Student: An isoleucine lies among charged neighbours near the C-terminal end of our target, the DnaK suppressor protein of Nonomuraea glycinis. What does such a surface want from a minibinder?

The target is: MTEMSPSERATIHELLDADRKQTTARVAMLRSDLDEITSSSALTGADDEHDPEGSSTAFERAHAQSLLDQALNHLGELDEAVERLRDGSYGICVKCGNRIPVERLLILPAARTCVLCAPRRR

The starting binder is: QFLYPLRAKFSKAKASNSDLKYIAEEIIERIEEEIEQAEDGDDHHAEYLFQRAQLYLSRFLLLIKRNS

Computed backbone of the complex, before any changes:
């Protein structure tokens, strides 16, 4: 009710491992995307600022870079969540100090905020 | 909607528990946001999004089972 059971903590650890594995794969995919965009630009001479295709390539690169930055940030959040499990501070909303519902943590184990404090990015 | 079976499962859960309702809505919004950022009709990230949706679905089904 107020504290996670040992079974729930073990489950959370498994979920964090799964999220880390998936996020690592996404990082690799996005790095490959950026490498491909860079290679394509070099082949077409898109480095020329006067080329409209070069402008489109810059947008694609910036978008892929933004996604990569988000994925890398998520890896950091996952590592921080593991640390909170170790030091006993896991499951406390950083904005309001209330307990984050275990139901939220069982799906989003790196969450730092409760449902009401969660950011809506759009 | 691109993930109708997943959305149906989440809708069922939101009827059973108010915290689960908000959590399901957040997950659906996250998936939709990621799909929007991935280019339309682009198979480039399709397998990643499919695997991610399967991951969330499996966790959600476990949660329903625990709360039943």
């Amino acid at each position: 009710m107020t504290e996670m059971s040992p079974s729930e903590r073990a489950t959370i650890h498994e979920l964090l491992d799964a999220d880390r594995k998936q996020t690592t794969a996404r990082v690799a995919m996005l790095r490959s995307d950026l490498d491909e965009i860079t290679s394509s630009s070099a082949l077409t001479g898109a480095d020329d600022e006067h080329d409209p295709e070069g402008s489109s390539t810059a947008f694609e690169r910036a978008h892929a870079q933004s996604l990569l930055d988000q994925a890398l940030n998520h890896l950091g959040e996952l590592d921080e969540a593991v640390e909170r499990l170790r030091d006993g501070s896991y499951g406390i909303c950083v904005k309001c100090g209330n307990r984050i519902p275990v139901e939220r943590l069982l799906i989003l184990p790196a969450a730092r905020t409760c449902v009401l404090c969660a950011p809506r990015r759009r | 909607q691109f993930l109708y079976p997943l959305r149906a499962k989440f809708s069922k859960a939101k009827a059973s528990n108010s915290d689960l309702k908000y959590i399901a809505e957040e997950i659906i919004e996250r998936i939709e946001e990621e799909i929007e950022q991935a280019e339309d009709g682009d198979d480039h990230h399709a397998e990643y999004l499919f695997q991610r949706a399967q991951l969330y679905l499996s966790r959600f089904l476990l949660l329903i089972k625990r709360n039943s």

Tutor: Read every structure here as modelled and every effect on binding as predicted, with nothing measured. Each design edits the best binder so far, the parent, and is compared with it.

Student: What comes of E to V at position 33, R to M at position 52 and L to I at position 63?

Tutor: Position 33 is in the binder's second helix, the others in its third. The starting binder has no reliable placement on the target, so its contacts are unknown. This design underperforms in silico and is just as hard to place.

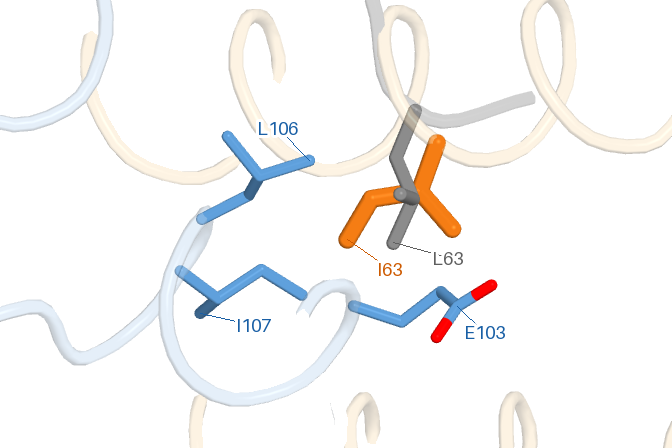
L to I at position 63 with target E103, L106 and I107; old side chains are gray, new ones orange and target residues blue. In every panel, a dashed line is a polar contact in that particular model; a bond that most other predictions lack is treated as absent in the text.

Student: And I to D at position 23, E to Q at position 36 and H to Y at position 45?

Tutor: Binding is less likely, by the model, and the pose stays uncertain. Putting a charge in place of the second helix's hydrophobic I23 may contribute.

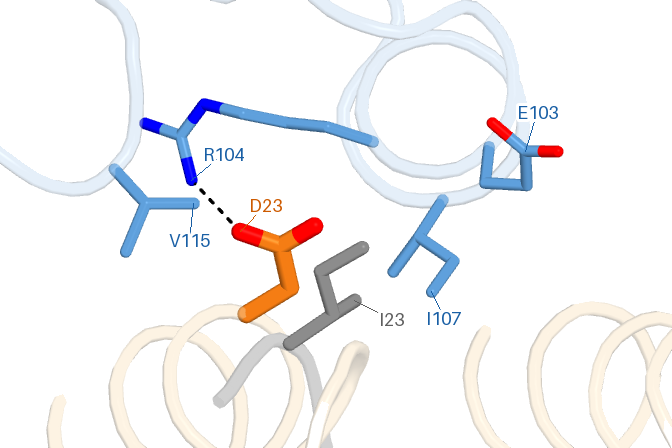
I to D at position 23 with target E103, R104, I107 and V115.

Student: Q to N at position 37, R to W at position 59 and L to Y at position 63?

Tutor: This underperforms in silico. The third helix gains two bulky rings, but no dependable pose emerges to explain the result.

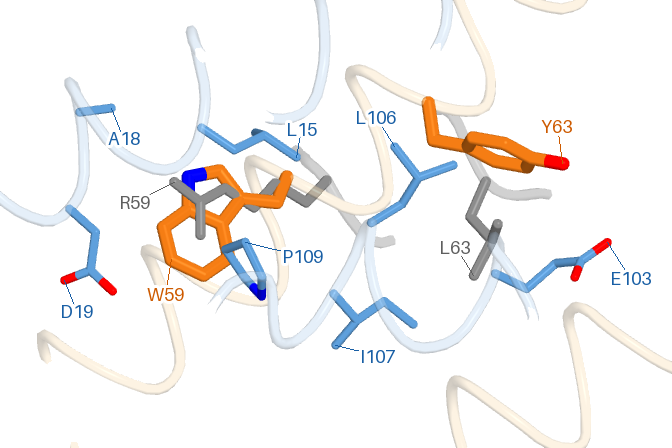
R to W at position 59 and L to Y at position 63 with target L15, D19 and I107.

Student: E to Q at position 36, R to K at position 52 and Y to F at position 56?

Tutor: Conservative as these edits are, the design is less likely to bind, by the model. Its contacts remain unknown.

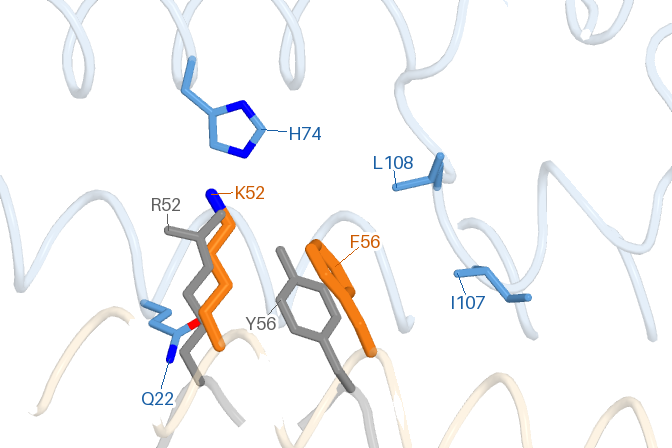
R to K at position 52 and Y to F at position 56 with target Q22, I107 and L108.

Student: R to M at position 30, H to M at position 45 and R to T at position 59?

Tutor: It underperforms in silico. Two positive charges go, but without a settled pose their role is unclear.

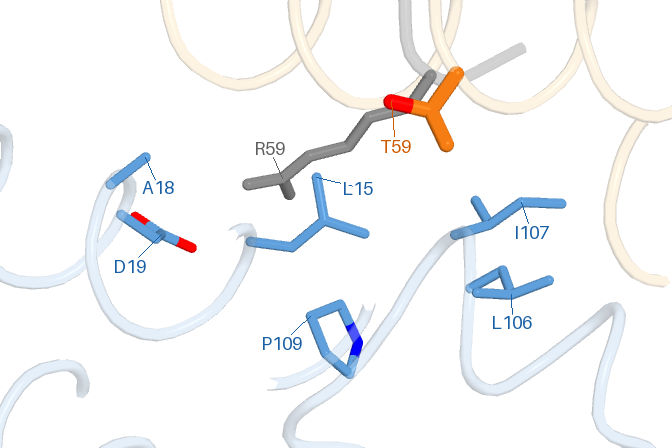
R to T at position 59 with target L15, D19 and I107.

Student: E to D at position 26, Y to M at position 56 and R to V at position 59?

Tutor: By the model, binding is less likely, with no trustworthy contacts to say why. The starting binder remains the parent.

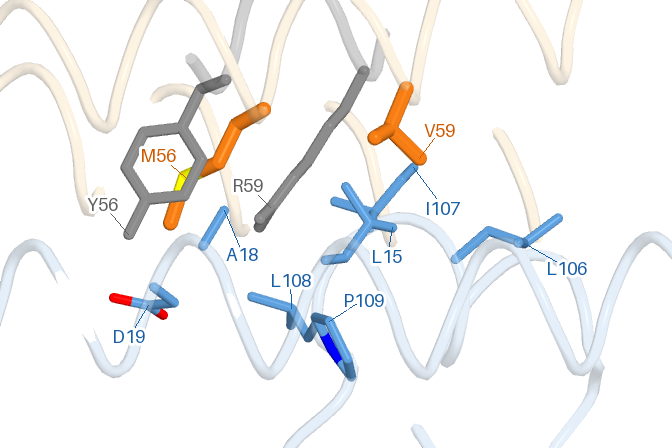
R to V at position 59 and Y to M at position 56 with target D19, I107 and L108.

Student: What about E to D at position 29?

Tutor: This second-helix edit outperforms the parent in silico and is carried forward. The binder now has a defined pose, with its D29 against target R121. The shorter acid may suit that arginine, though one contact hardly explains the whole binder settling.

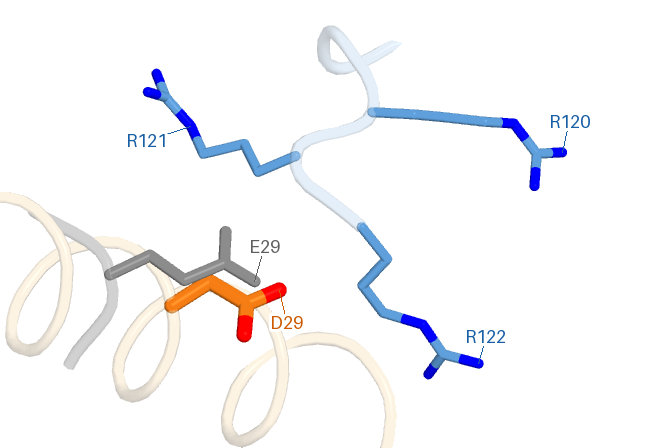
E to D at position 29 with target R120, R121 and R122.

Student: H to S at position 45?

Tutor: Binder H45 hydrogen-bonds to target R26 and rests against it and L67. With serine, the modelled interface deteriorates and the pose becomes uncertain. Serine is probably too small to replace the ring's packing and reach.

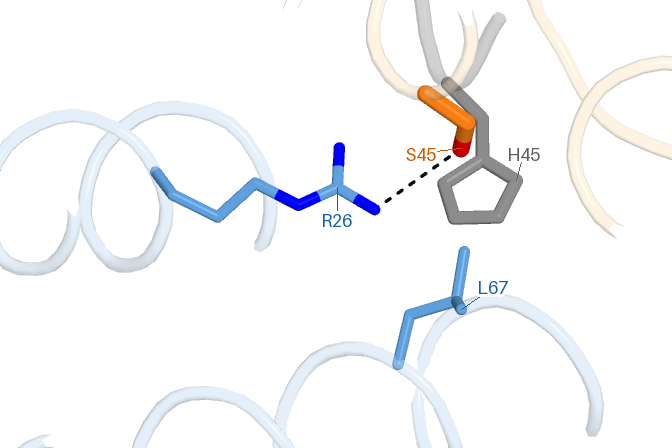
H to S at position 45 with target R26 and L67.

Student: H to Y at position 44, Y to W at position 48 and R to I at position 66?

Tutor: Binder H44 touches target M29 and hydrogen-bonds to D33, binder Y48 lies against target Q22 and R26, and binder R66 forms a salt bridge with target E8. The design underperforms badly in silico and has no clear placement. Larger rings may fit poorly, and isoleucine cannot keep the salt bridge.

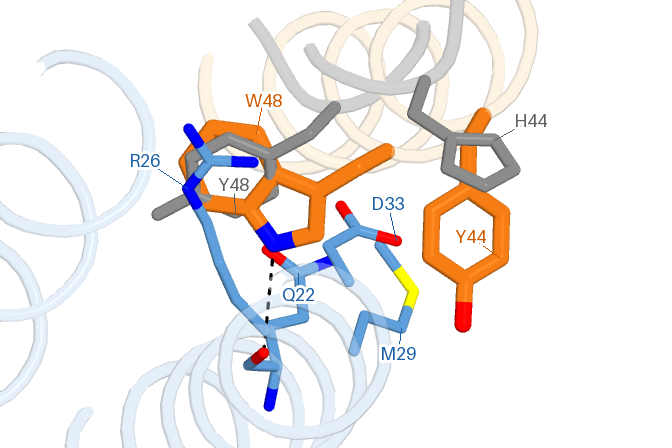
H to Y at position 44 and Y to W at position 48 with target Q22, R26, M29 and D33.

Student: I to D at position 23, E to D at position 26 and Y to R at position 56?

Tutor: Binder I23 sits against target E103, R104 and V115, binder E26 pairs with target R104, and binder Y56 covers target L108. Binding is far less likely, by the model, and no firm pose survives. Charges at two packing positions are plausible causes, especially an acid beside target E103.

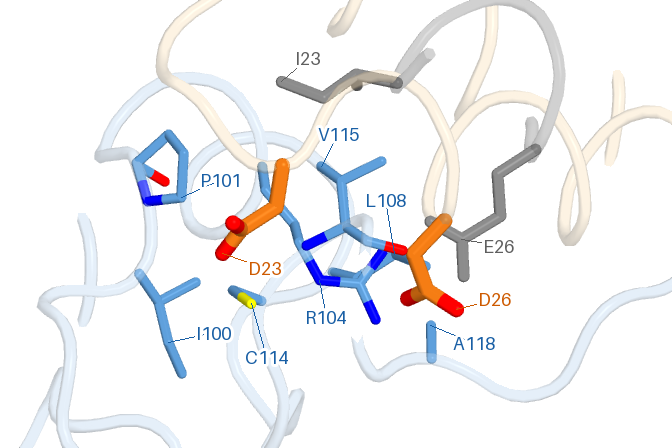
I to D at position 23 and E to D at position 26, overlaid on the parent's pose, with target P101, R104 and V115.

Student: L to I at position 55, Y to D at position 56 and R to Q at position 66?

Tutor: Binder L55 only grazes target D19 and Q22, while the other two engage target L108 and E8. The modelled interface deteriorates sharply, leaving no reliable contacts. Aspartate is probably a poor partner for leucine, and glutamine lacks the charge for a salt bridge.

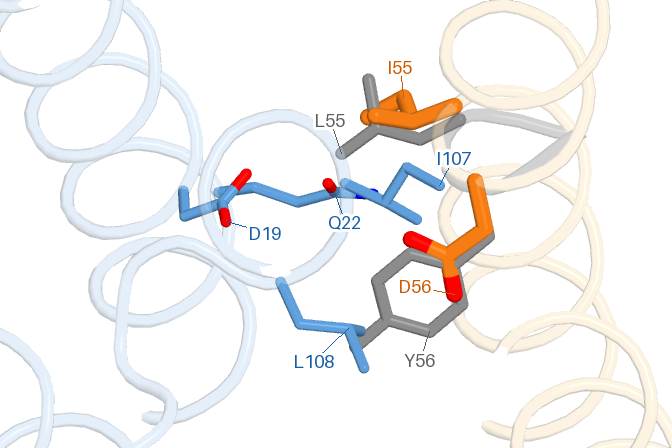
Y to D at position 56 and L to I at position 55 with target D19, Q22 and L108.

Student: F to Y at position 60?

Tutor: Binder F60 presses on target I107. The design underperforms in silico and its placement becomes doubtful. Only a hydroxyl is added, suggesting that this hydrophobic contact dislikes the extra polarity or bulk.

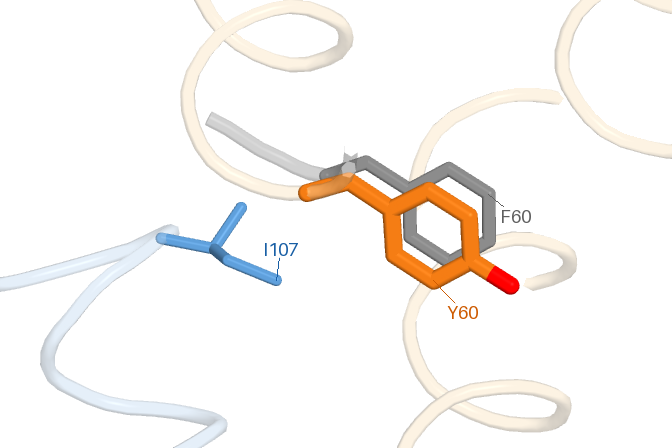
F to Y at position 60 with target I107.

Student: L to F at position 55, Y to P at position 56 and R to Y at position 59?

Tutor: The first two brush target D19 and Q22 and cover L108, respectively. Binder R59 lies against target L15 and I107, forms a salt bridge with target D19 and hydrogen-bonds to the I107 backbone. The model finds this design far less likely to bind and cannot place it. Proline may disrupt the helix, and tyrosine cannot supply arginine's charge.

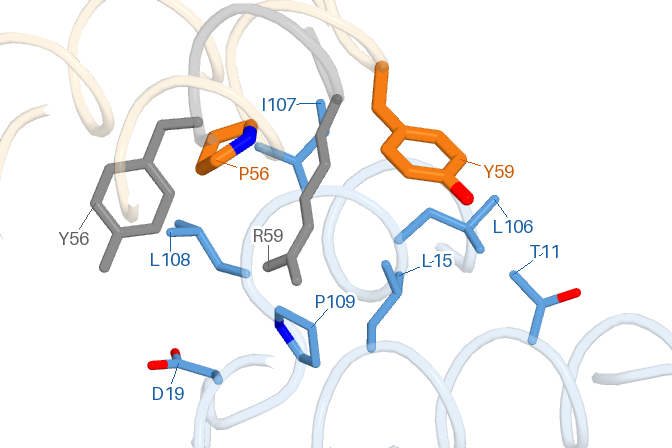
R to Y at position 59 and Y to P at position 56 with target L15, D19, I107 and L108.

Student: E to Q at position 25, H to Y at position 45 and R to H at position 59?

Tutor: Binder E25 has no consistent partner, H45 meets target R26 and L67, and binder R59 links target L15, D19 and I107. The design underperforms heavily in silico, without a dependable pose. Histidine, shorter and mostly neutral, probably cannot do R59's jobs, though losing H45 may matter too.

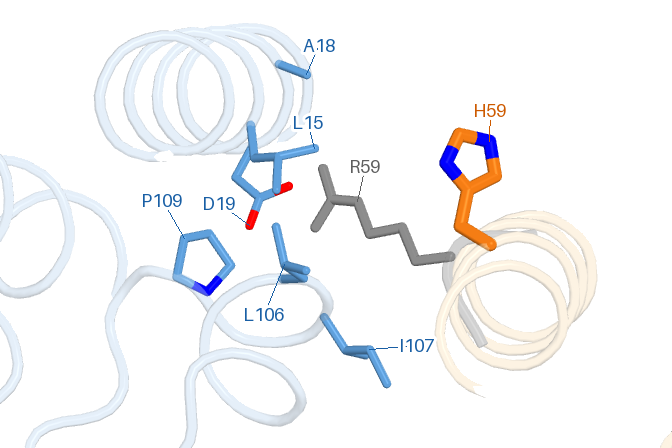
R to H at position 59, overlaid on the parent's pose, with target L15, D19 and I107.

Student: E to D at position 26, Q to G at position 51 and L to V at position 63?

Tutor: Binder E26 pairs with target R104, binder Q51 skims target Q22, and binder L63 touches target E103 and I107. The modelled interface improves greatly, and this becomes the parent. D26 keeps the salt bridge, G51 stays marginal, and V63 adds target L106 to the leucine's contacts.

Elsewhere, binder I23 gains target P101 and binder R66 gains target L106. Against that, binder H44 loses its hydrogen bond and binder R30 nears the like-charged target R104. Compact valine may let the helices seat better, but no edit can take sole credit.

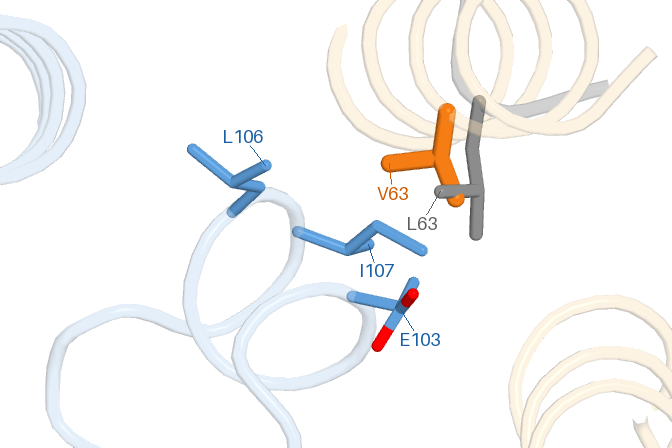
L to V at position 63 with target E103, L106 and I107.

Student: E to L at position 34, E to Q at position 39 and H to S at position 44?

Tutor: Neither glutamate steadily touches the target, and H44 rests on target M29. The design outperforms the parent in silico, so all three edits are kept. S44 only brushes target R26 and M29, so the contacts do not explain the gain.

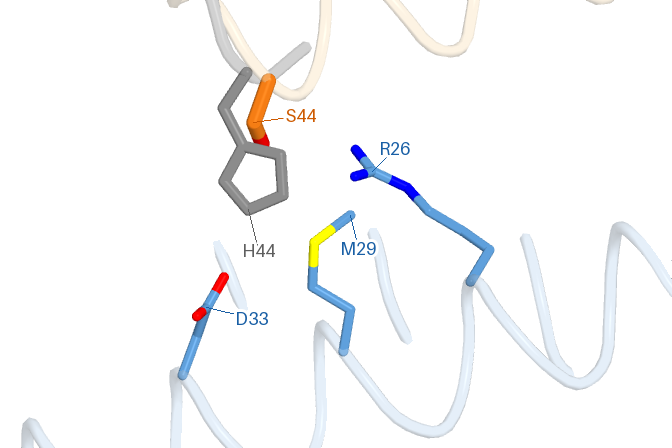
H to S at position 44 with target R26, M29 and D33.

Student: I to M at position 23, R to E at position 59 and F to N at position 60?

Tutor: Binder I23 meets target P101, E103 and R104. Binder R59 and F60 share target I107, with R59 also reaching target L15 and D19. Binding becomes far less likely, by the model, and the pose is unresolved. Glutamate would probably repel target D19, while asparagine gives up aromatic packing.

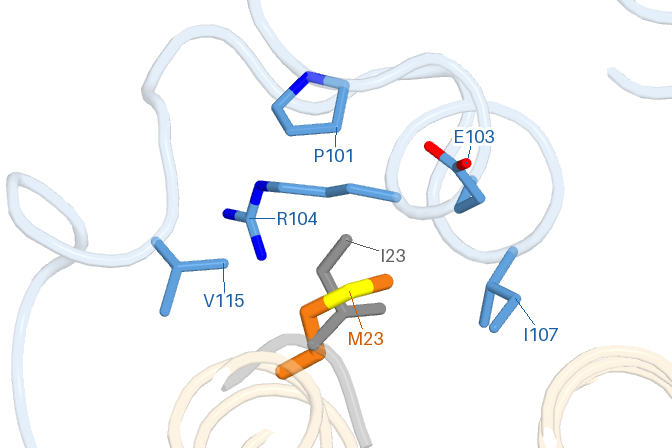
I to M at position 23 with target P101, E103 and R104.

Student: R to P at position 30?

Tutor: Binder R30 leans on target L108, close to the positive R104. The modelled interface deteriorates severely. P30 scarcely reaches L108, and binder D19 and I23 lose target P101, although binder E36 gains a salt bridge with target R121. Lost packing and a distorted helix probably outweigh any relief from repulsion.

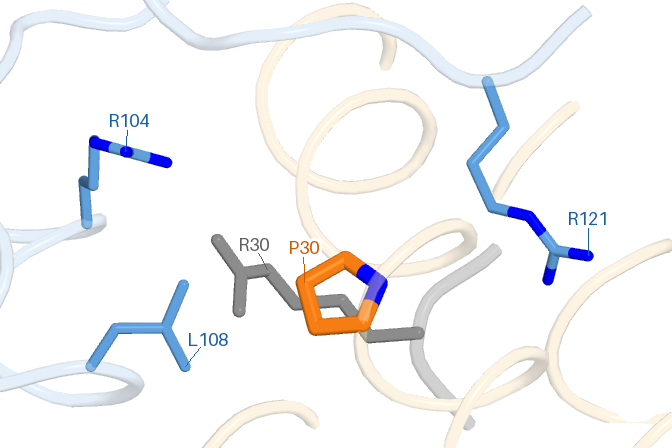
R to P at position 30 with target R104, L108 and R121.

Student: R to D at position 30, R to A at position 59 and V to L at position 63?

Tutor: Binder R30 touches target L108, binder R59 links target L15, D19 and I107, and binder V63 meets target E103, L106 and I107. This underperforms by a wide margin in silico. D30 hardly reaches L108, A59 keeps the packing but neither polar bond, and L63 misses L106.

Binder D19 loses target P101 and binder R66 loses target L106. New contacts, from binder D26 to target V115 and binder Y48 to target T23, do not compensate. The arginines' reach and R59's polar bonds probably matter, though no edit is isolated.

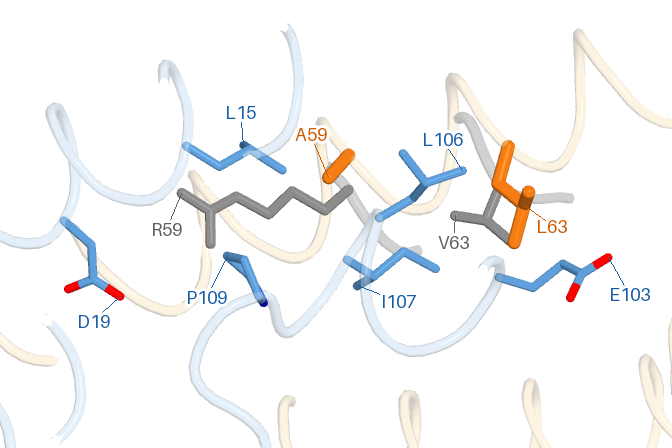
R to A at position 59 and V to L at position 63 with target L15, D19, L106 and I107.

Student: Which design is best overall?

Tutor: The one carrying D26, D29, L34, Q39, S44, G51 and V63. By the model, it is far more likely to bind than the start, and its predicted interface is well defined.

Its sequence is: QFLYPLRAKFSKAKASNSDLKYIAEDIIDRIEELIEQAQDGDDSHAEYLFGRAQLYLSRFLLVIKRNS

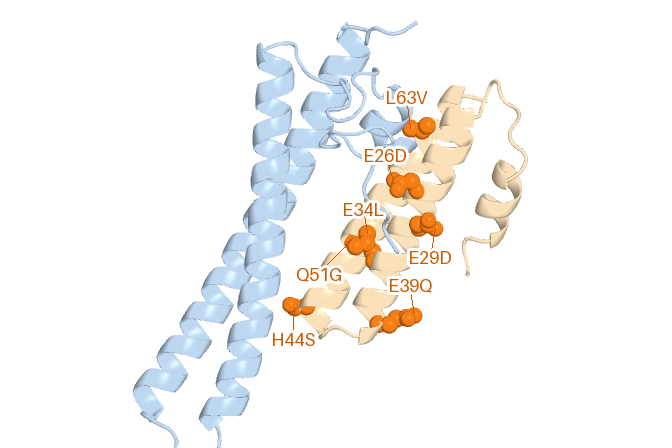
The final complex, with the target pale blue, the binder pale orange and side chains that differ from the start as orange spheres.

Student: So what does this target want?

Tutor: The predictions favor covering that isoleucine, target I107, and its neighbours L106 and L108, using binder I27, Y56, F60, a compact V63 and the long side chain of R30. They favor arginine at binder position 59, which combines packing, a salt bridge and a backbone hydrogen bond, although it is only ever replaced alongside other edits.

Around that core, they favor complementary charges: binder D26 for target R104, binder E33 for target R121 and binder R66 for target E8. Hydrophobic binder I23 belongs by target P101, and the rings of binder H45 and Y48 by target R26. Aspartate is preferred to glutamate at binder position 29, though it is not among the final contacts. The predictions argue against proline in these helices, shrinking H45 to serine, adding polarity at position 60 and putting charges at positions 23 or 56.